Mutating a nanobody against a DUF2173 family protein

The target is a DUF2173 family protein from a hydrothermal vent metagenome.

Target sequence, possibly a single domain: MSVYSAIARLPGVLAAGEYSYRGDRYSYDGDMTDEMAKMASIMCRSTSLTVHMQVNMMKSLGTDCGCSPSRGWVVNGADYTVCVIGNNFCFLNNGESSLNQVMSMLLEHVDDKNDEKI

Starting nanobody, numbered sequentially like the target: QVQLQESGGGLVEAGGSLRLSCLGSGLIDEFNYMGWFRQAPGKEREFVASIRSSRGRTNYADSVKGRFTISRDNAKNTVYLQMSSLKPEDTAVYYCAGSELYRARVWGQGTQVTVSS

Here is the predicted structure of the unmutated complex.
Amino acid sequence: MSVYSAIARLPGVLAAGEYSYRGDRYSYDGDMTDEMAKMASIMCRSTSLTVHMQVNMMKSLGTDCGCSPSRGWVVNGADYTVCVIGNNFCFLNNGESSLNQVMSMLLEHVDDKNDEKI
Amino acid sequence: QVQLQESGGGLVEAGGSLRLSCLGSGLIDEFNYMGWFRQAPGKEREFVASIRSSRGRTNYADSVKGRFTISRDNAKNTVYLQMSSLKPEDTAVYYCAGSELYRARVWGQGTQVTVSS
């Protein structure tokens, strides 16, 4: 079972998925249509590329902030949280879901797999 | 778009039972998740129970597990919270909520539940 399918089964997780680093494929589980998943994959990948560039810019300023390489990002909204670690994304209901649990599972997955995935 | 309205709140003695209803103004099957939250005076709103539309999975806060049952009746466009073995600490305003990806969560107006000791 994929990590995003395991995440999608956790309490409060609306949906979870994975985008390819080339941007040509995506997979998902949970309460999404294919159109929604395609949109999520494009948006999440675009944001991850921006975060990566920002972290690299900080590193090139001659300071080791401890941010490189970037592991992912989180947007915590009023009702929902979007969490991306590596190339895995998920959408969480605030108040029900555990962001700490989701992040721990995703980080463990990335650490157990190939480091070439960002 | 869809509006939610709670009903069934009231005053009940400890150990008693109460059934809350959440009626949608439009089809609630548009929501992937429906749930109940509660807020006591001076406290943050907390999760109580949820039901997932696609597979009927339910989830409960530890504080209510075994005492509360969430259910969904799509024919009546209604979600229910059956509460039993009520305790004074269950006293709160109970809110129904509906969730759908890419749309803001929809909240009901709330219904007061008061459990007397």
């Amino acid at each position: 079972m994929s990590v995003y399918s395991a995440i999608a089964r956790l309490p409060g997780v609306l949906a979870a998925g994975e985008y390819s680093y080339r941007g040509d494929r995506y997979s998902y589980d949970g309460d999404m249509t294919d159109e929604m998943a395609k949109m999520a994959s494009i948006m999440c990948r675009s944001t991850s590329l921006t975060v990566h560039m920002q972290v690299n810019m900080m590193k090139s300023l001659g300071t080791d902030c401890g941010c490189s390489p970037s592991r992912g990002w989180v947007v915590n909204g009023a009702d929902y949280t979007v969490c991306v670690i590596g190339n895995n994304f998920c959408f969480l209901n605030n108040g029900e879901s555990s962001l700490n649990q989701v992040m721990s599972m995703l980080l463990e997955h990335v650490d157990d797999k190939n480091d070439e995935k960002i | 778009q869809v509006q939610l309205q709670e009903s069934g709140g009231g005053l009940v003695e400890a150990g008693g039972s109460l059934r809350l209803s959440c009626l949608g103004s439009g089809l609630i099957d548009e929501f992937n998740y429906m749930g109940w939250f509660r807020q006591a005076p001076g406290k943050e709103r907390e999760f109580v129970a949820s039901i997932r539309s696609s597979r009927g999975r339910t989830n409960y806060a530890d504080s209510v597990k075994g005492r509360f049952t969430i259910s969904r009746d799509n024919a009546k466009n209604t979600v229910y919270l059956q509460m039993s073995s009520l305790k004074p600490e269950d006293t709160a305003v109970y809110y129904c909520a509906g969730s759908e990806l890419y749309r803001a969560r929809v909240w009901g107006q709330g219904t007061q539940v008061t459990v007397s000791s």

Every structure and binding effect described here is a computed prediction, not a measurement.

The first step mutates the nanobody from N to D at position 59, and it is predicted to bind far worse. In the parent, this CDR2 asparagine rests against target P11 and hydrogen-bonds to target E96. The mutant cannot be placed reliably. Aspartate probably fails because it cannot donate that hydrogen bond and brings a negative charge up to a glutamate. The parent stays.

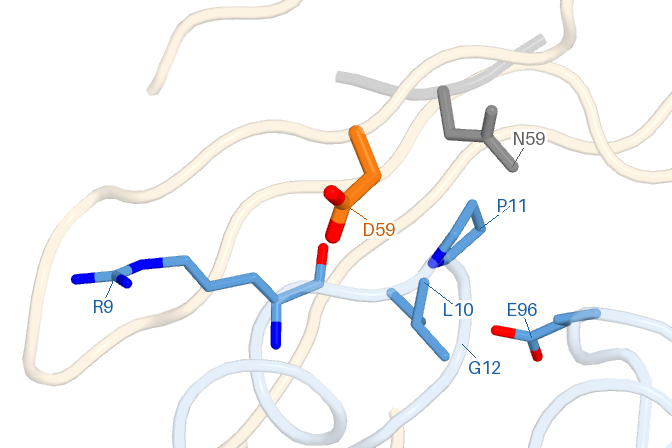
N to D at position 59 near target P11 and E96, with the old side chain gray, the new one orange and target residues blue. Throughout, dashed lines are the polar contacts of just the one model drawn; a bond that most other predictions lack is treated as absent in the text.

Next comes Y to H at position 102, in CDR3, and predicted binding is reduced. The tyrosine lies against target M36, M39, M43 and F91 and hydrogen-bonds to the backbone of M36 and A40. The mutant's pose is uncertain, but a smaller, more polar ring is plausibly a poor match for this greasy patch. Tyrosine is retained.

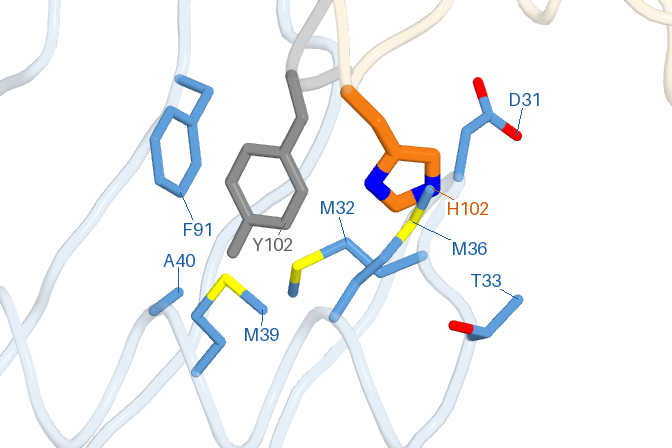
Y to H at position 102, overlaid on the parent's pose beside target M36, M39, A40 and F91.

Step three combines S to N at position 50, S to D at 54 and R to L at 57, and is computed to be unfavorable. In the parent's CDR2, S50 hydrogen-bonds to target E96, S54 hydrogen-bonds to target D31, and R57 leans on target R9. No dependable pose emerges. An aspartate facing D31 could be repelled, though the mutations cannot be judged separately. None is kept.

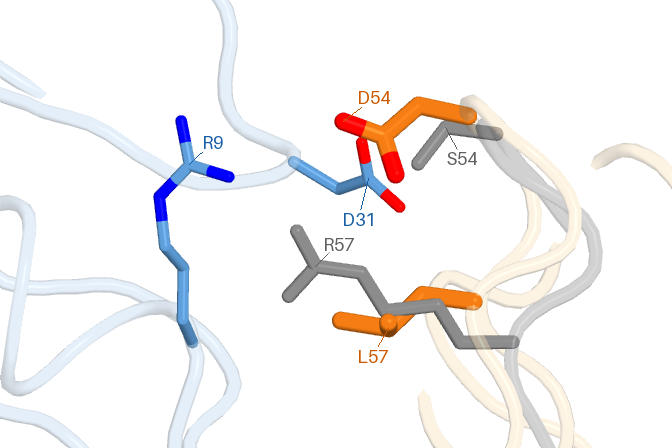
S to D at position 54 and R to L at 57, with target R9 and D31.

With E to A at position 100, predicted binding is improved. Both side chains only graze target Y80, so the local CDR3 contacts do not explain the gain. Elsewhere, nanobody R55 picks up a salt bridge to target D29. Shedding a negative charge may also help against a site with several acidic residues. This mutant becomes the parent.

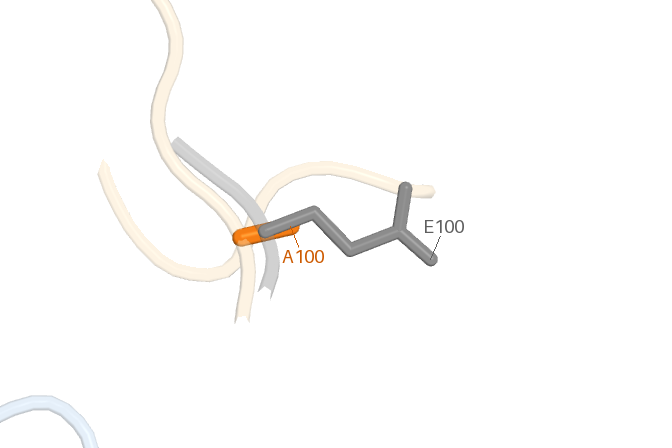
E to A at position 100, with no target residue near enough to draw.

Step five makes N to D at position 32, S to K at 50 and R to G at 52, and predicted binding is much weaker. The parent's N32, in CDR1, touches target D31 and hydrogen-bonds to its backbone, while S50 bonds to target E96. Its R52 forms a salt bridge with D31 and hydrogen-bonds to the target backbone at A8 and V13. The mutant has no trustworthy pose. Removing a positive partner of D31 while adding a nearby acid is a likely problem, although the lysine may contribute too. The set is dropped.

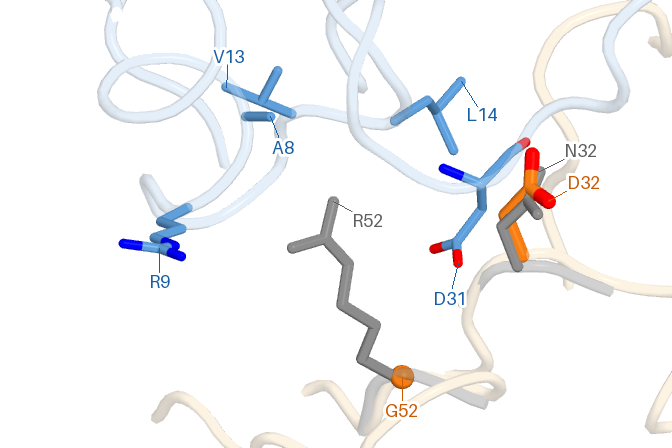
R to G at position 52 and N to D at 32, overlaid on the parent's pose near target A8, V13 and D31.

For N to H at position 32, predicted binding is essentially unchanged. Histidine reproduces both the contact with target D31 and the hydrogen bond to its backbone, which suggests room for another polar side chain here. The parent keeps asparagine.

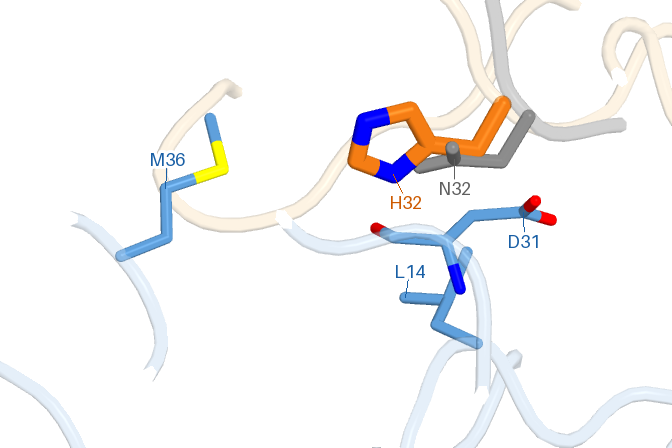
N to H at position 32, with target L14, D31 and M36.

Step seven changes CDR3 with L to F at position 101, R to Y at 103 and R to P at 105. The result is far inferior by the score. In the parent, L101 sits against target M32 and F91, and the backbones of R103 and R105 hydrogen-bond to target Y80. R105 also contacts target D79 and bonds to N93 and the N94 backbone. The new pose is unreliable. Proline lacks a backbone NH and phenylalanine adds bulk, so either could disturb the loop, but no single cause is established. The parent is unchanged.

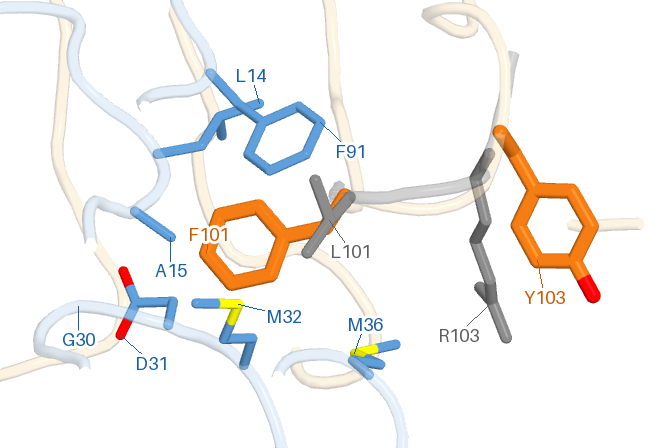
L to F at position 101 and R to Y at 103, overlaid on the parent's pose near target L14, M32, M36 and F91.

The step from Y to M at position 33, in CDR1, is predicted to bind better. Tyrosine covers target G12, V13 and L14 and hydrogen-bonds to the V13 backbone. Methionine keeps only the G12 and L14 contacts, and the salt bridge from nanobody R55 to target D29 also disappears. Those losses cannot explain a gain; perhaps a flexible chain fits here more comfortably than a rigid ring. M33 is carried forward.

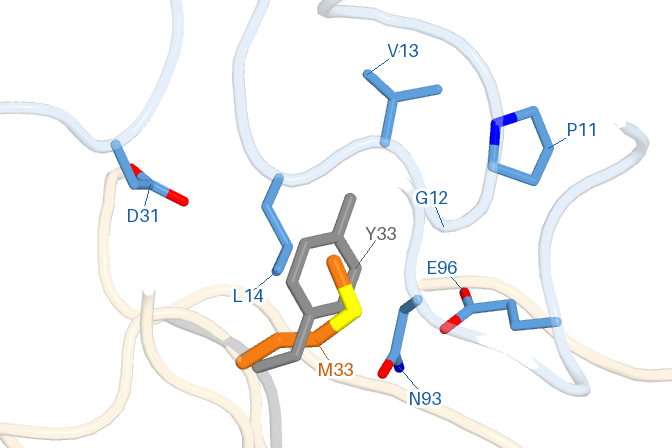
Y to M at position 33, with target G12, V13 and L14.

Changing L to I at position 101 leaves predicted binding about level. Isoleucine keeps leucine's contacts with target L14, M32 and F91 and adds M36. This hydrophobic pocket seems to accept either isomer, and leucine stays in the parent.

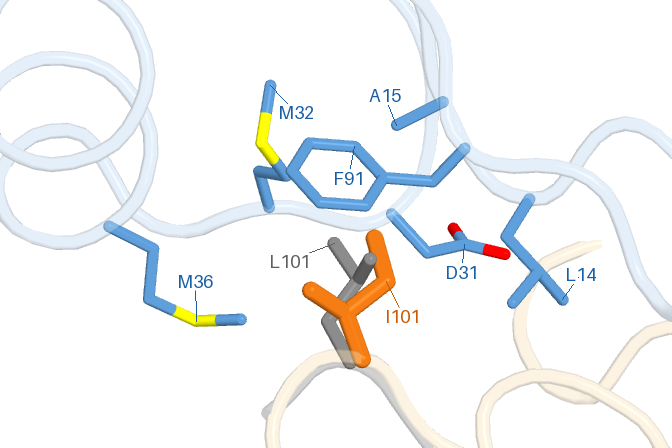
L to I at position 101, among target L14, M32, M36 and F91.

Step ten joins N to T at position 32, M to R at 33 and L to I at 101, and is computed to be favorable. T32 still touches target D31 but loses the bond to its backbone. R33 gives up target G12, holds on to L14, hydrogen-bonds to the V13 backbone and forms salt bridges with D31 and E96. I101 adds target A15 and M36 to leucine's contacts. Meanwhile, nanobody R52 loses its bonds to the target backbone, and S54 lets go of D31.

Since isoleucine alone was neutral, the arginine's charge pairing is an attractive explanation, but this step does not isolate it. All three mutations enter the parent.

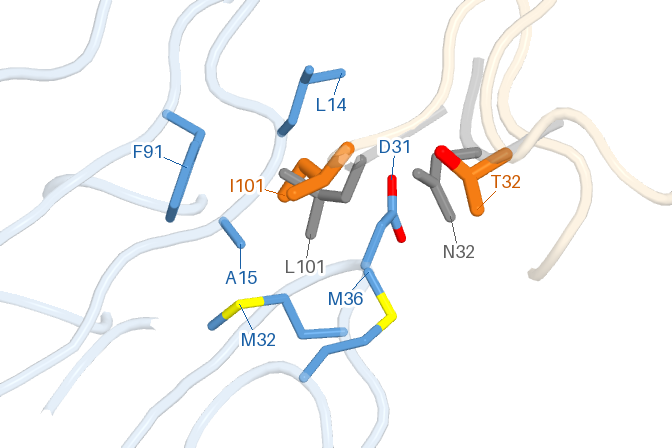
L to I at position 101 and N to T at 32, with target L14, A15, D31, M32, M36 and F91.

With F to I at position 31 and R to D at 55, predicted binding is stronger. Neither nanobody position, in CDR1 and CDR2 respectively, holds a lasting target contact before or after. In the framework, F47 takes over the contact with target G95 from F37. That shift does not clearly account for the gain, and neither mutation can be credited alone. Both are kept.

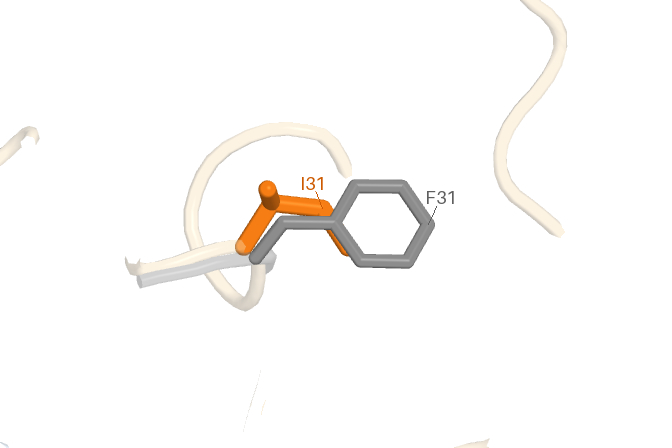
F to I at position 31, with no target residue within drawing range.

Step twelve is Y to F at position 102, and predicted binding hardly moves. Phenylalanine stays against target M36 and F91 but loses M39, M43 and the hydrogen bonds to the M36 and A40 backbone. Taken with the histidine result, this suggests that a hydrophobic ring matters more than the hydroxyl. The parent retains tyrosine.

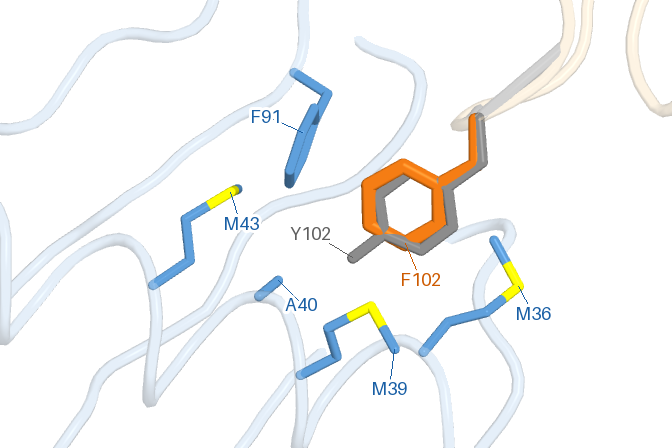
Y to F at position 102, beside target M36, M39, A40, M43 and F91.

Making A to M at position 100, I to E at 101 and R to T at 105 gives a design predicted to bind much worse. In the parent, the A100 backbone bonds to target Y80, I101 fills the pocket of target L14, A15, M32, M36 and F91, and R105 engages target D79, N93 and N94. The mutant's placement is too uncertain to read. Burying a glutamate in that pocket is probably costly, though the other mutations may share the blame. All are discarded.

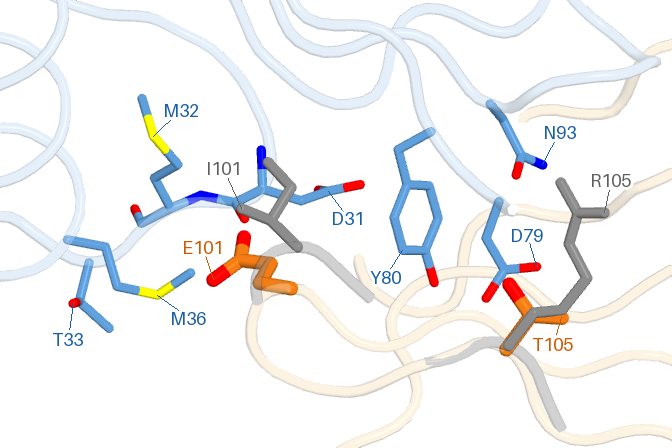
I to E at position 101 and R to T at 105, overlaid on the parent's pose near target M32, M36, D79 and N93.

For R to I at position 52, predicted binding is weaker. The arginine's salt bridge to target D31 gives way to a glancing contact from isoleucine. This single mutation supports the idea that D31 prefers a positive partner here, even with nanobody R33 also pairing with it. R52 remains.

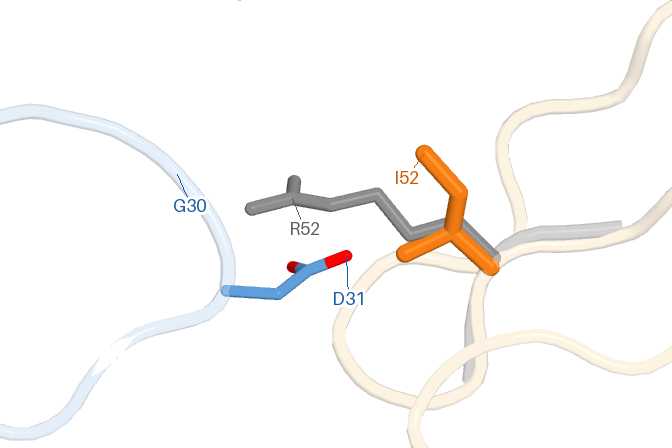
R to I at position 52, next to target G30 and D31.

Step fifteen, R to Y at position 33, is computed to be strongly unfavorable. The restored tyrosine keeps the contact with target L14 and the bond to the V13 backbone, and adds G12, but the salt bridge to D31 is gone. Nanobody S54 regains target D31 and R57 engages target R9, without making up the loss. Tyrosine has now trailed both methionine and arginine, so its ring may fit poorly in addition to lacking charge. Arginine stays.

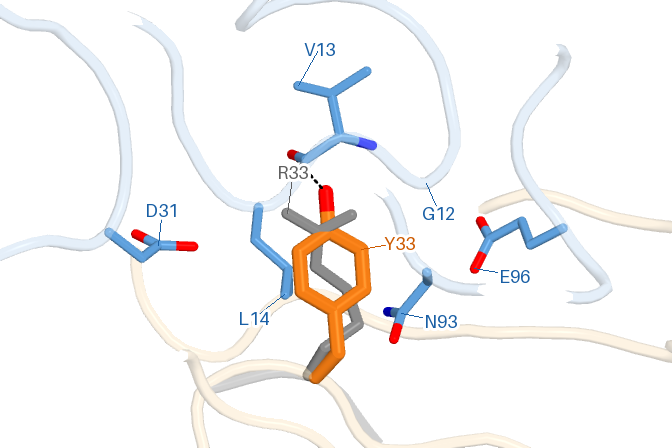
R to Y at position 33, with target G12, V13, L14 and D31.

After I to F at position 101, predicted binding is sharply reduced. Phenylalanine still touches target M32, M36 and F91 but loses L14 and A15, and the neighboring nanobody Y102 loses target M43 and F91. The ring seems too bulky for a pocket that takes leucine or isoleucine, and may push its neighbor out of place. I101 is retained.

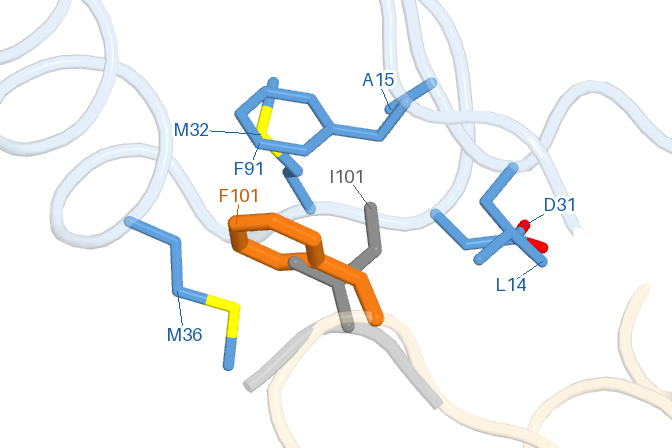
I to F at position 101, among target L14, A15, M32, M36 and F91.

Step seventeen pairs R to W at position 103 with R to H at 105, and is inferior by the score. W103 preserves the main-chain bond to target Y80. H105 keeps target D79 and N93 and adds Y80, but loses the bonds to the D79 and N94 backbone. Nanobody S99 also loses its bond to N93. A thinner hydrogen-bond network or less positive charge could be responsible. Both arginines stay.

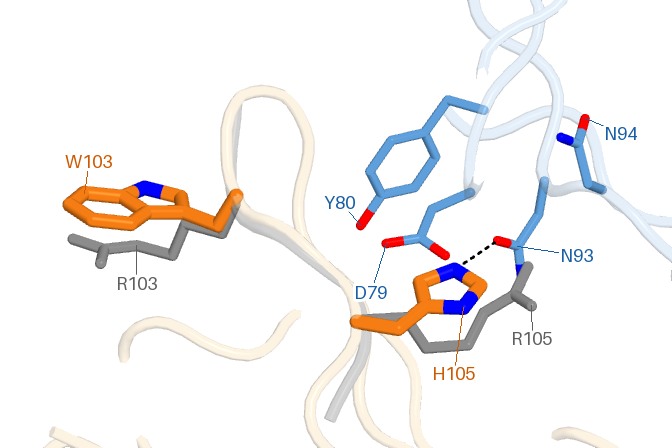
R to H at position 105 and R to W at 103, with target D79, Y80, N93 and N94.

Step eighteen makes S to G at position 50, S to P at 99 and R to T at 105, and predicted binding is far weaker. G50 loses the bond to target E96. P99 trades serine's contact with target Y80 and hydrogen bond to N93 for simple contact with L14 and N93. T105 stays on target D79 but no longer reaches N93 or N94. The backbones of nanobody A100 and R103 release Y80 while that of Y102 takes it up, and R57 ends up near the like-charged target R9. CDR3 appears to rearrange, though no one mutation can be blamed. The parent stands.

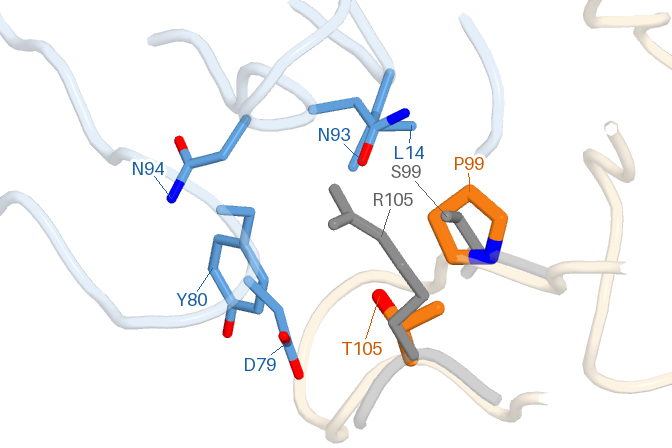
R to T at position 105 and S to P at 99, with target L14, D79, Y80, N93 and N94.

The best design is the one from step eleven, carrying F to I at position 31, N to T at 32, Y to R at 33, R to D at 55, E to A at 100 and L to I at 101. It is predicted to bind far better than the start, with a confidently modelled interface.

Final sequence: QVQLQESGGGLVEAGGSLRLSCLGSGLIDEITRMGWFRQAPGKEREFVASIRSSDGRTNYADSVKGRFTISRDNAKNTVYLQMSSLKPEDTAVYYCAGSAIYRARVWGQGTQVTVSS

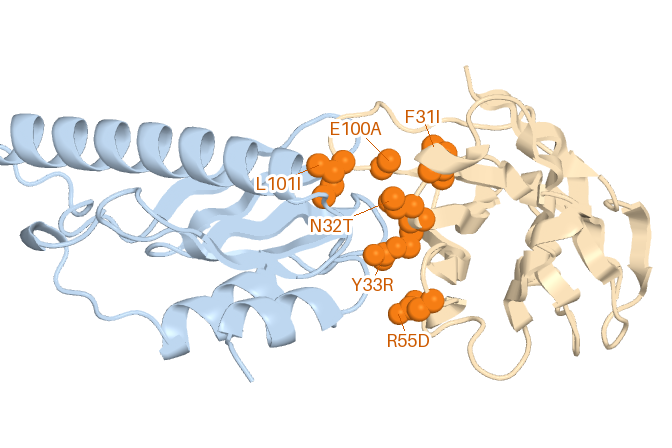
The final complex, with the target pale blue, the nanobody pale orange and the side chains that differ from the start as orange spheres.

Against this target, the predictions favor a hydrophobic CDR3 anchor flanked by polar contacts. Nanobody position 101 suits isoleucine or leucine in the pocket around target L14, M32, M36 and F91, and position 102 suits tyrosine or phenylalanine against M36 and F91. Arginines at 33 and 52 are favored for pairing with target D31, while N59 and S50 offer neutral hydrogen-bond donors to target E96. Along target D79, Y80, N93 and N94, the favored designs keep S99, R105 and the main-chain bonds from A100 and R103. The evidence for positions 50, 99, 103 and 105 comes only from combined mutations.

The predictions disfavor aspartate at 59, tyrosine at 33, isoleucine at 52, phenylalanine at 101 and histidine at 102, and prefer alanine to glutamate at 100. Less directly, they argue against acids facing target D31, a charge in the hydrophobic pocket, and prolines at 99 or 105.